# Designing a minibinder against a Rhodococcus tautomerase

How can one small protein meet the polar backbone of a strand, the greasy face of a helix and the charges on nearby loops all at once? This site on a Rhodococcus tautomerase poses that problem to a 91-residue minibinder, which lays its second strand and first helix against it. All structures and outcomes here are computed predictions, not measurements.

Target sequence: MPSGRMPAMPSGRMPAMPSGGMPAMPSGRMPAMPLIQISQTPGLTAEQKRATIEAVTQAYADATGKDPAKVWVTITEVPRDSWGVGGTPLG

Starting binder: DSDDLKIIGSLPFIIKTPKTGEEYYIFIHVYDDDDDDDDDDLEKLAANIMTIIFYLRQNFLGSPEISKEELRKWVRKNIKKEKFFFVYLLQ

The two are predicted to dock like this:
Amino acid sequence: MPSGRMPAMPSGRMPAMPSGGMPAMPSGRMPAMPLIQISQTPGLTAEQKRATIEAVTQAYADATGKDPAKVWVTITEVPRDSWGVGGTPLG
Amino acid sequence: DSDDLKIIGSLPFIIKTPKTGEEYYIFIHVYDDDDDDDDDDLEKLAANIMTIIFYLRQNFLGSPEISKEELRKWVRKNIKKEKFFFVYLLQ
């Protein structure tokens, strides 16, 4: 797992990336941060993934009133032959 | 107890490119530390998620077929049918 980062926020336009990171999460207790986990078939560029993370973070914060700096978003690309629908892989 | 995340939304989508018919499958899980049901803000959350879908369509498909306002009207009309409509989008 990469060294985590907790963007502390916010000088405005896009999140700054702190150089430090959060270690692997301790077992038993996690910080109370919203997590939006996205599984998708591949096809996004790195810029599209970044735009997705930004848009999803802001949409969640707007809907819930929570601090966008505390929202975690992950994107997991799942190859089509690993994604089944009705018992049949997509590709 | 209060430090566990709970799933508060599970949103399956299919995005089809209008030019090529290429399909992208997406599944979004939303986790938060709320210990009660969302009482009155599910409508806002779904509307913001549908805005995310509209943004993704614009960035992947190149040419939105629906205005942002039409998308909001669609979300408001369909959110009260519960999540049954989202399962239909997997086809």

Each mutant is made from the parent sequence, the best design so far, and its substitutions carry forward only if it improves on that parent. Residues belong to the binder unless marked as the target's.

## The paired strand and its neighboring helix

Y31 pairs with and rests against target L35 and hydrogen-bonds to target Q37, while I52 touches target V56 and A59. Is the Y31H/I52L mutant predicted to be a poorer binder than the parent sequence? Yes, a poorer one. It has no reliable placement on the target. A smaller ring or a differently branched helix side chain may fit less well.

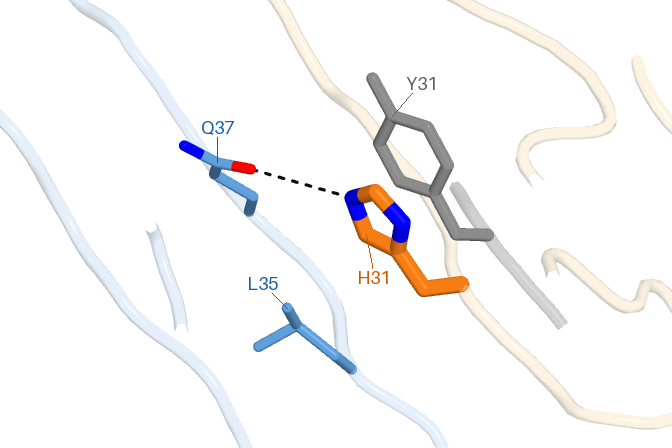
Y31H is shown beside target L35 and Q37, with the old side chain gray, the new one orange and the target's residues blue. Each close-up shows one of several predicted models, with close polar atoms joined by dashes; the text follows the consensus of the predictions, so the two can differ.

V30 sits against target I36 and Y60. D32 touches target P34, hydrogen-bonds to target Y60 and forms a salt bridge with target K66. Would you expect V30L with D32P to loosen the binder's hold? Yes, the modelled hold loosens, and the binder's position becomes uncertain. Proline lacks both a charge and a backbone NH, so it may disturb the salt bridge and the strand, though leucine could also crowd its neighbors.

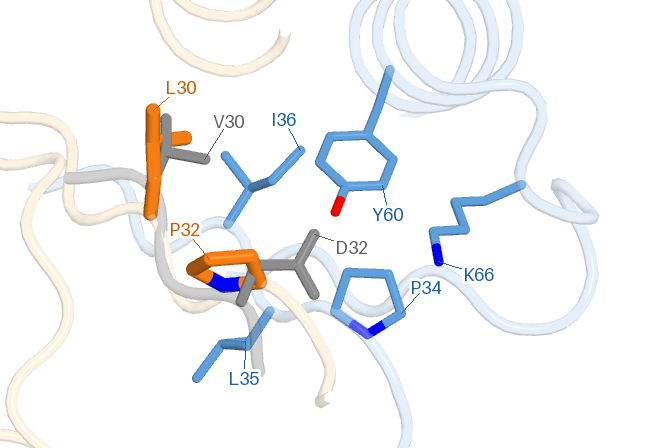
D32P and V30L are shown with target P34, I36, Y60 and K66.

Y25 pairs with target T41 and nestles against target W83 and L90. I8 only grazes target Y60, and D3 has no lasting contact. What affinity change is expected from D3S, I8Q and Y25Q? A large decrease. No convincing complex forms. Lost aromatic packing at position 25 is a plausible cause, although I8Q might also unsettle the binder's fold.

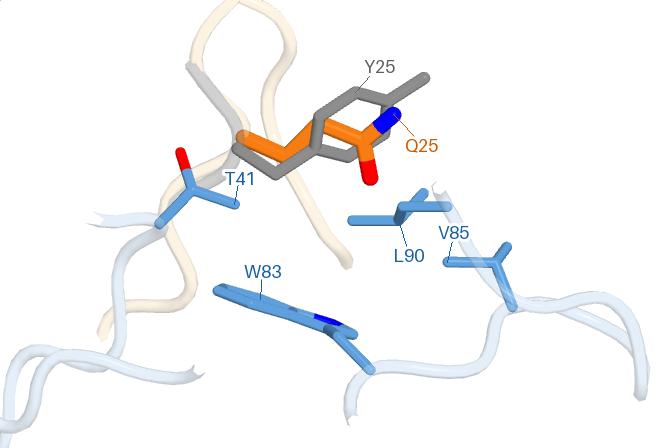
Y25Q is shown with target T41, W83, V85 and L90.

H29 pairs with target Q37 through the backbone, and L45, on the helix, touches target Y60. Is the H29K/L45I mutant a poorer binder in the prediction? No, an equivalent one. K29 keeps the pairing, which needs no particular side chain, and I45 reaches target Y60, A63 and T64 without a net benefit.

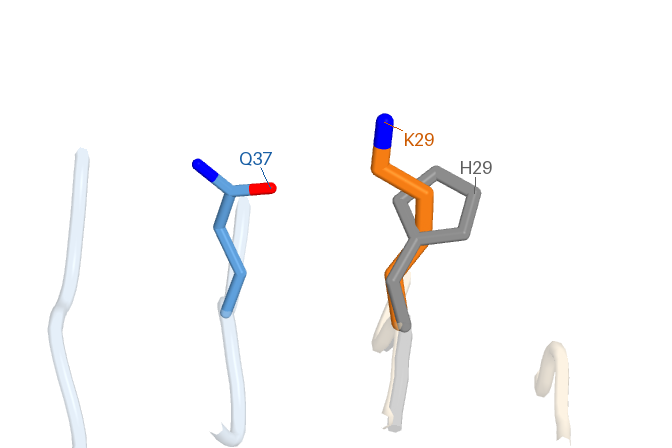
H29K is shown beside target Q37.

F27 pairs with target S39 and leans on target W83, while L45 meets target Y60. Would you expect F27Y with L45A to loosen the hold? No, the predicted hold is unchanged. Both new residues keep those partners, and I52 replaces Y55 against target A55. Tyrosine probably serves because it preserves the aromatic ring.

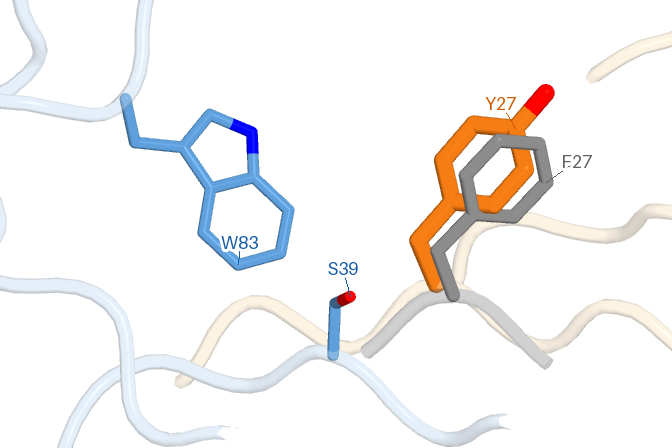
F27Y is shown with target S39 and W83.

Y25 lies against target W83 and L90, I26 against target Q40, and L56 against target T52. What is the expected affinity change for Y25N, I26L and L56F? A steep decrease, with no dependable binding geometry. Again a polar amide replaces the ring at position 25, which suggests that the ring matters, though neither mutant isolates it.

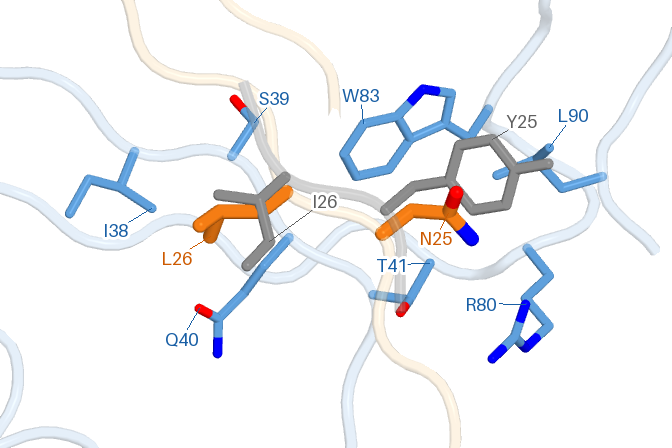
Y25N and I26L are shown with target Q40, T41, W83 and L90.

On the helix, I52 touches target V56 and A59, and F60 touches target L44 and Q48. Is the I52E/F60K mutant predicted to bind more poorly? No, about equally well. E52 meets target A55, and K60 stays against target Q48. New contacts from K44, N48 and I53 to the target's helix may offset the packing that is lost.

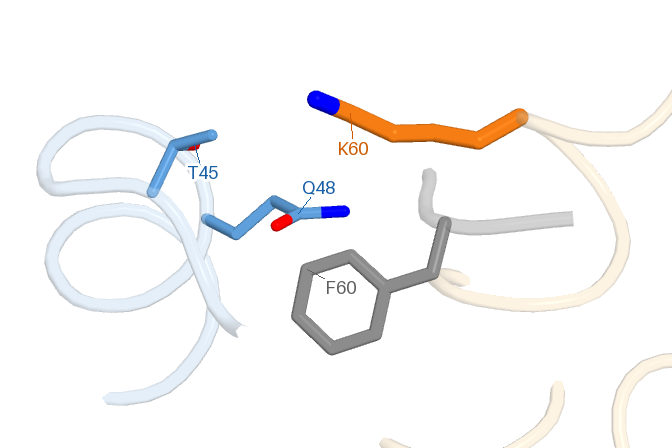
F60K is shown near target T45 and Q48, with the old binder laid onto the new pose.

I28 rests on target I38, and L45 on target Y60. Would you expect I28E with L45F to loosen the hold? Yes, the computed hold loosens greatly, and the binder finds no clear seat. Burying a carboxylate against isoleucine is likely to be costly, and phenylalanine may be too bulky at position 45.

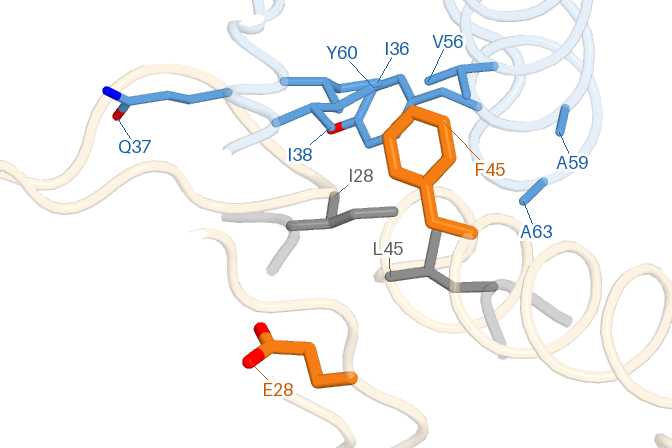
L45F and I28E are shown near target I38, Y60 and A63, with the mutant laid onto the earlier design's pose.

## The acidic loop and the strand leading into it

H29 pairs with target Q37, while D37, in the loop, has no regular partner. What affinity change is expected from H29K with D37I? An increase, and this mutant becomes the parent sequence. The binder shifts: K29 keeps the pairing, I37 brushes target Y60, and D34 takes over from D33 in a salt bridge with target K66. Since H29K brings no gain alongside L45I, D37I is the likelier contributor, perhaps by rearranging the acidic loop.

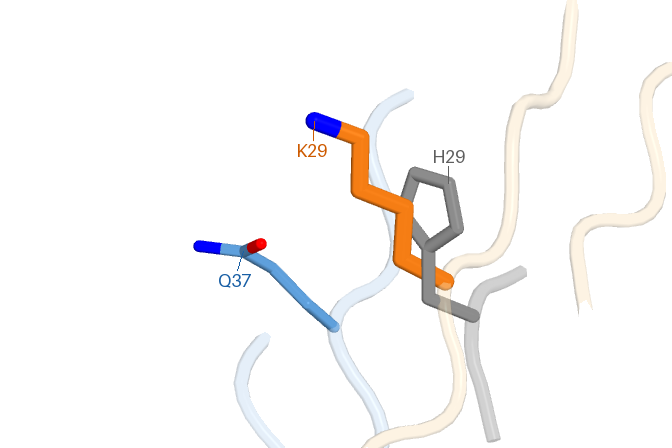
H29K is shown next to target Q37.

D32 and D34 now both form salt bridges with target K66, and L56 touches target T52. Is the D32Q/D34E/L56N mutant predicted to be a poorer binder? Yes, it is. In a shifted complex, Q32 keeps the hydrogen bond to target Y60, but both salt bridges vanish and N56 only skims target A51 and A55. Lost charge pairing and thinner helix packing could each contribute.

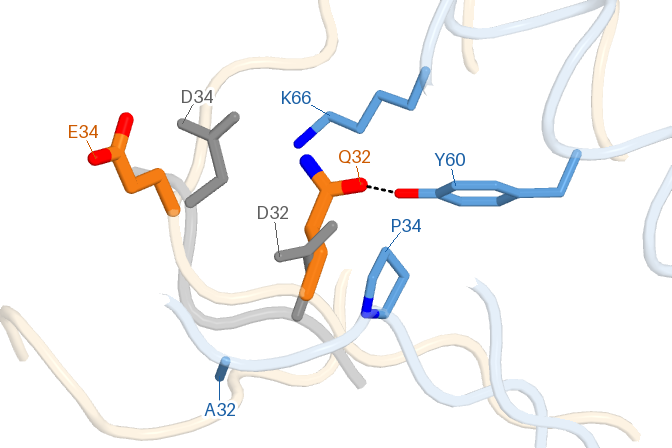
D32Q and D34E are shown with target P34, Y60 and K66.

F27 pairs with target S39 and touches target W83, whereas D4 makes no steady contact. Would you expect D4H with F27A to loosen the hold? Yes, the predicted hold loosens. A27 keeps the same partners, so the contacts alone do not explain it, but a methyl group presumably covers less of the tryptophan than a ring does.

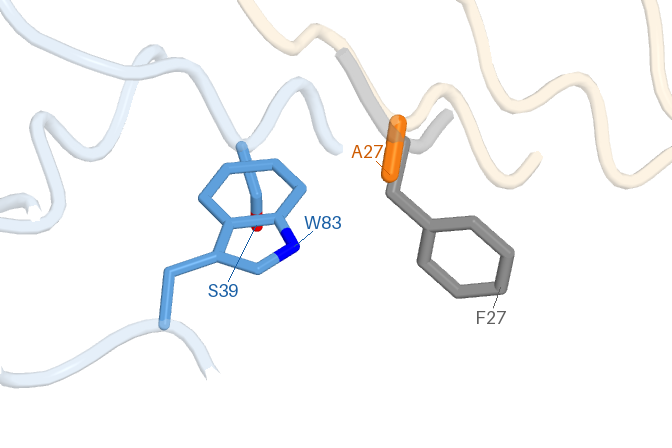
F27A is shown with target S39 and W83.

V30 fits against target I36 and Y60, and D32 engages target P34, Y60 and K66. What is the expected affinity change for V30Y with D32F? A large decrease. The binder cannot be placed with confidence. The rings probably overfill this region, and phenylalanine cannot replace aspartate's polar bonds.

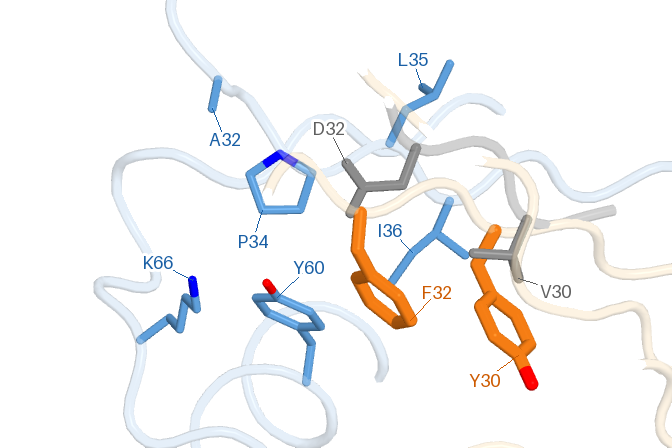
D32F and V30Y are shown with target P34, I36, Y60 and K66.

## The helix face and the edges of the interface

I52 now touches target A55 and A59, F60 touches target Q48, and D4 has no steady partner. Is the D4G/I52E/F60M mutant predicted to be a poorer binder? No, a better one, and it becomes the parent sequence. E52 meets target A55, M60 keeps target Q48, and N48 gains target A59. These modest changes do not clearly explain the gain, and I52E with F60K gives none, so no single substitution earns the credit.

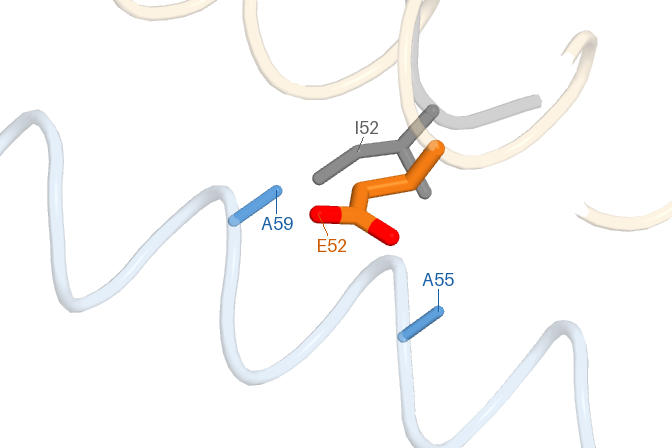
I52E is shown with target A55 and A59.

L5, in a loop, grazes target A32 and M33, while L61, on the helix, has no lasting contact. Would you expect L5Y with L61F to loosen the hold? No, the modelled hold stays about the same. Y5 rests on target A32 and hydrogen-bonds to the backbone of target M33, but such a bond may merely replace one to water.

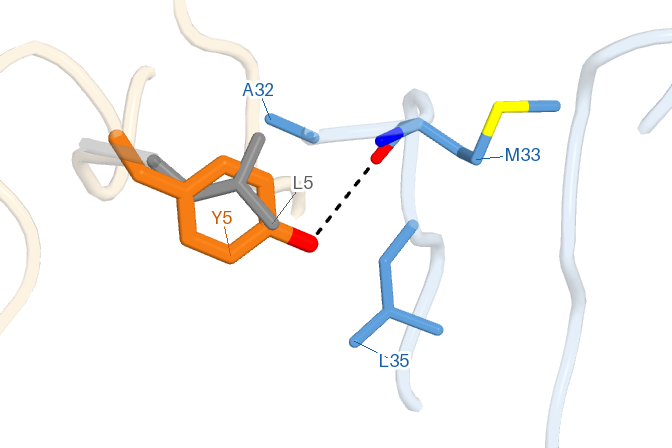
L5Y is shown with target A32, M33 and L35.

D34 forms a salt bridge with target K66, and L56 now touches target A51. What affinity change is expected from D34W with L56A? A decrease. The binder shifts, W34 lies against target T64 and K66, and D33 picks up the salt bridge. A56 still reaches target A51. The loop may be less well arranged, or alanine may bury too little surface.

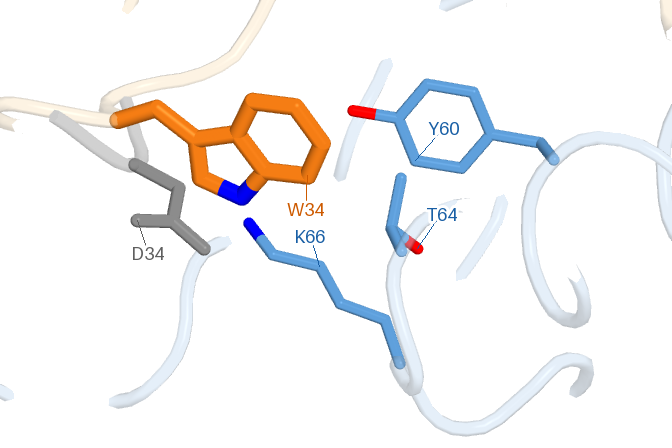
D34W is shown with target Y60, T64 and K66.

F27 leans on target W83, and M60 on target Q48. Is the F27Y/M60L mutant predicted to bind more poorly than the parent sequence? No, equivalently. Both positions keep their partners, probably because each substitution roughly preserves size and character.

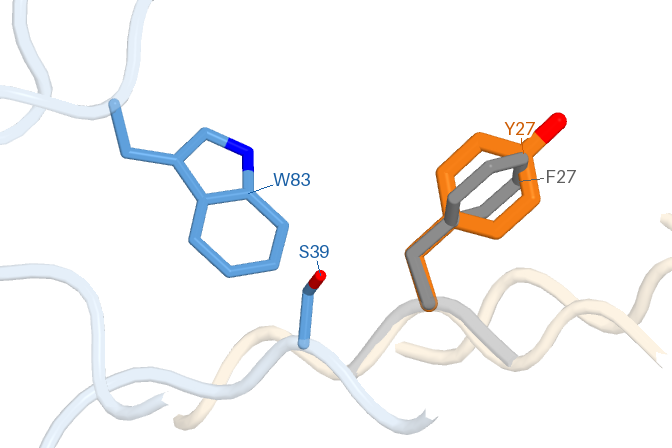
F27Y is shown beside target S39 and W83.

L45 touches target Y60 and A63, while F86, in the third helix, has no steady target contact. Would you expect L45I with F86N to loosen the hold? No, the predicted hold tightens, and both substitutions are kept. As the binder shifts, I45 adds target T64 and I49 meets target V56. The helix may sit better, but L45I brings no gain in its earlier pairing, so F86N or the changed background may matter.

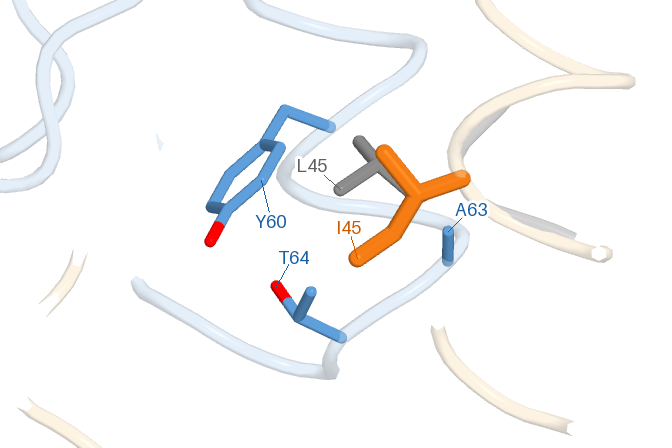
L45I is shown near target Y60, A63 and T64, with the old binder laid onto the new pose.

The backbone of E23 hydrogen-bonds to target R80, F27 touches target W83, and I37 brushes target Y60 and K66. What is the expected affinity change for E23H, F27Q and I37N? A large decrease. H23 and Q27 keep their partners, but the binder shifts, N37 has no steady contact, and K29 stops packing against target Q37. Losing the ring at position 27 is a plausible cause, as with F27A, though the other substitutions may contribute.

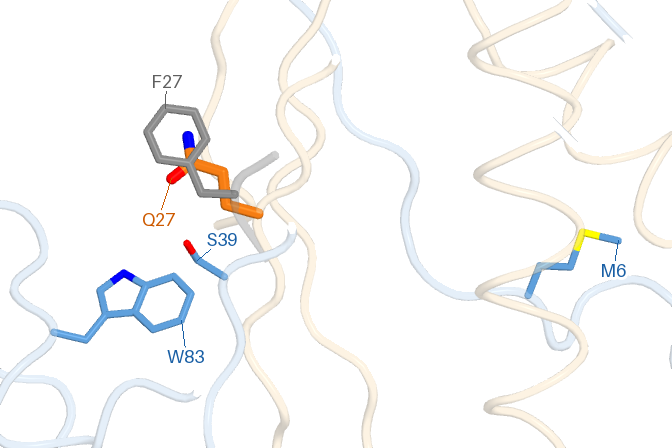
F27Q is shown with target M6, S39 and W83.

## The interface as a whole

The best design is the L45I/F86N mutant, which also inherits D4G, H29K, D37I, I52E and F60M. It is predicted to bind far better than the start, with a confidently modelled interface.

Final binder: DSDGLKIIGSLPFIIKTPKTGEEYYIFIKVYDDDDDIDDDDLEKIAANIMTEIFYLRQNMLGSPEISKEELRKWVRKNIKKEKFFNVYLLQ

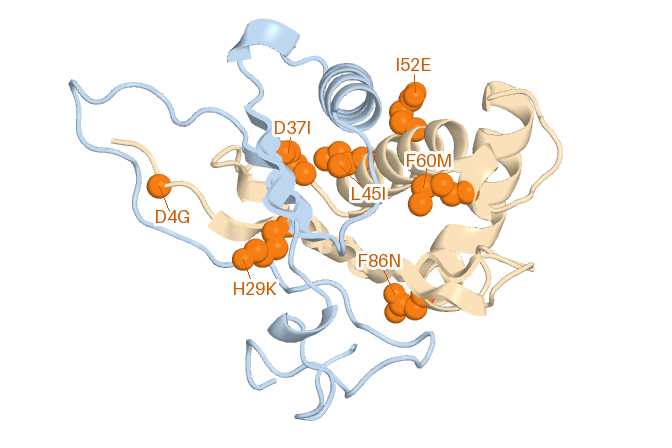
The final complex shows the target in pale blue and the binder in pale orange, with side chains that differ from the start as orange spheres.

What does this target want? The predictions favor a strand whose positions 25, 27, 29 and 31 pair with the backbone of target T41, S39, Q37 and L35. They favor aromatic rings against target W83: tyrosine at 25, and phenylalanine or tyrosine at 27. Compact nonpolar side chains suit 28 and 30, tyrosine suits 31, and aspartates at 32 and 34 meet target K66. Isoleucine at 37 may help arrange the loop.

On the helix, the predictions favor an aliphatic residue at 45 against target Y60, nonpolar packing from 49 and 53 against target V56, and leucine at 56. Positions 52 and 60 tolerate even charged residues.

Because every mutant combines substitutions, these preferences are inferences. With that caution, the predictions argue against removing the rings at 25 and 27, placing a charge at 28, enlarging 30, putting a ring at 45, or giving up the aspartates that face target K66.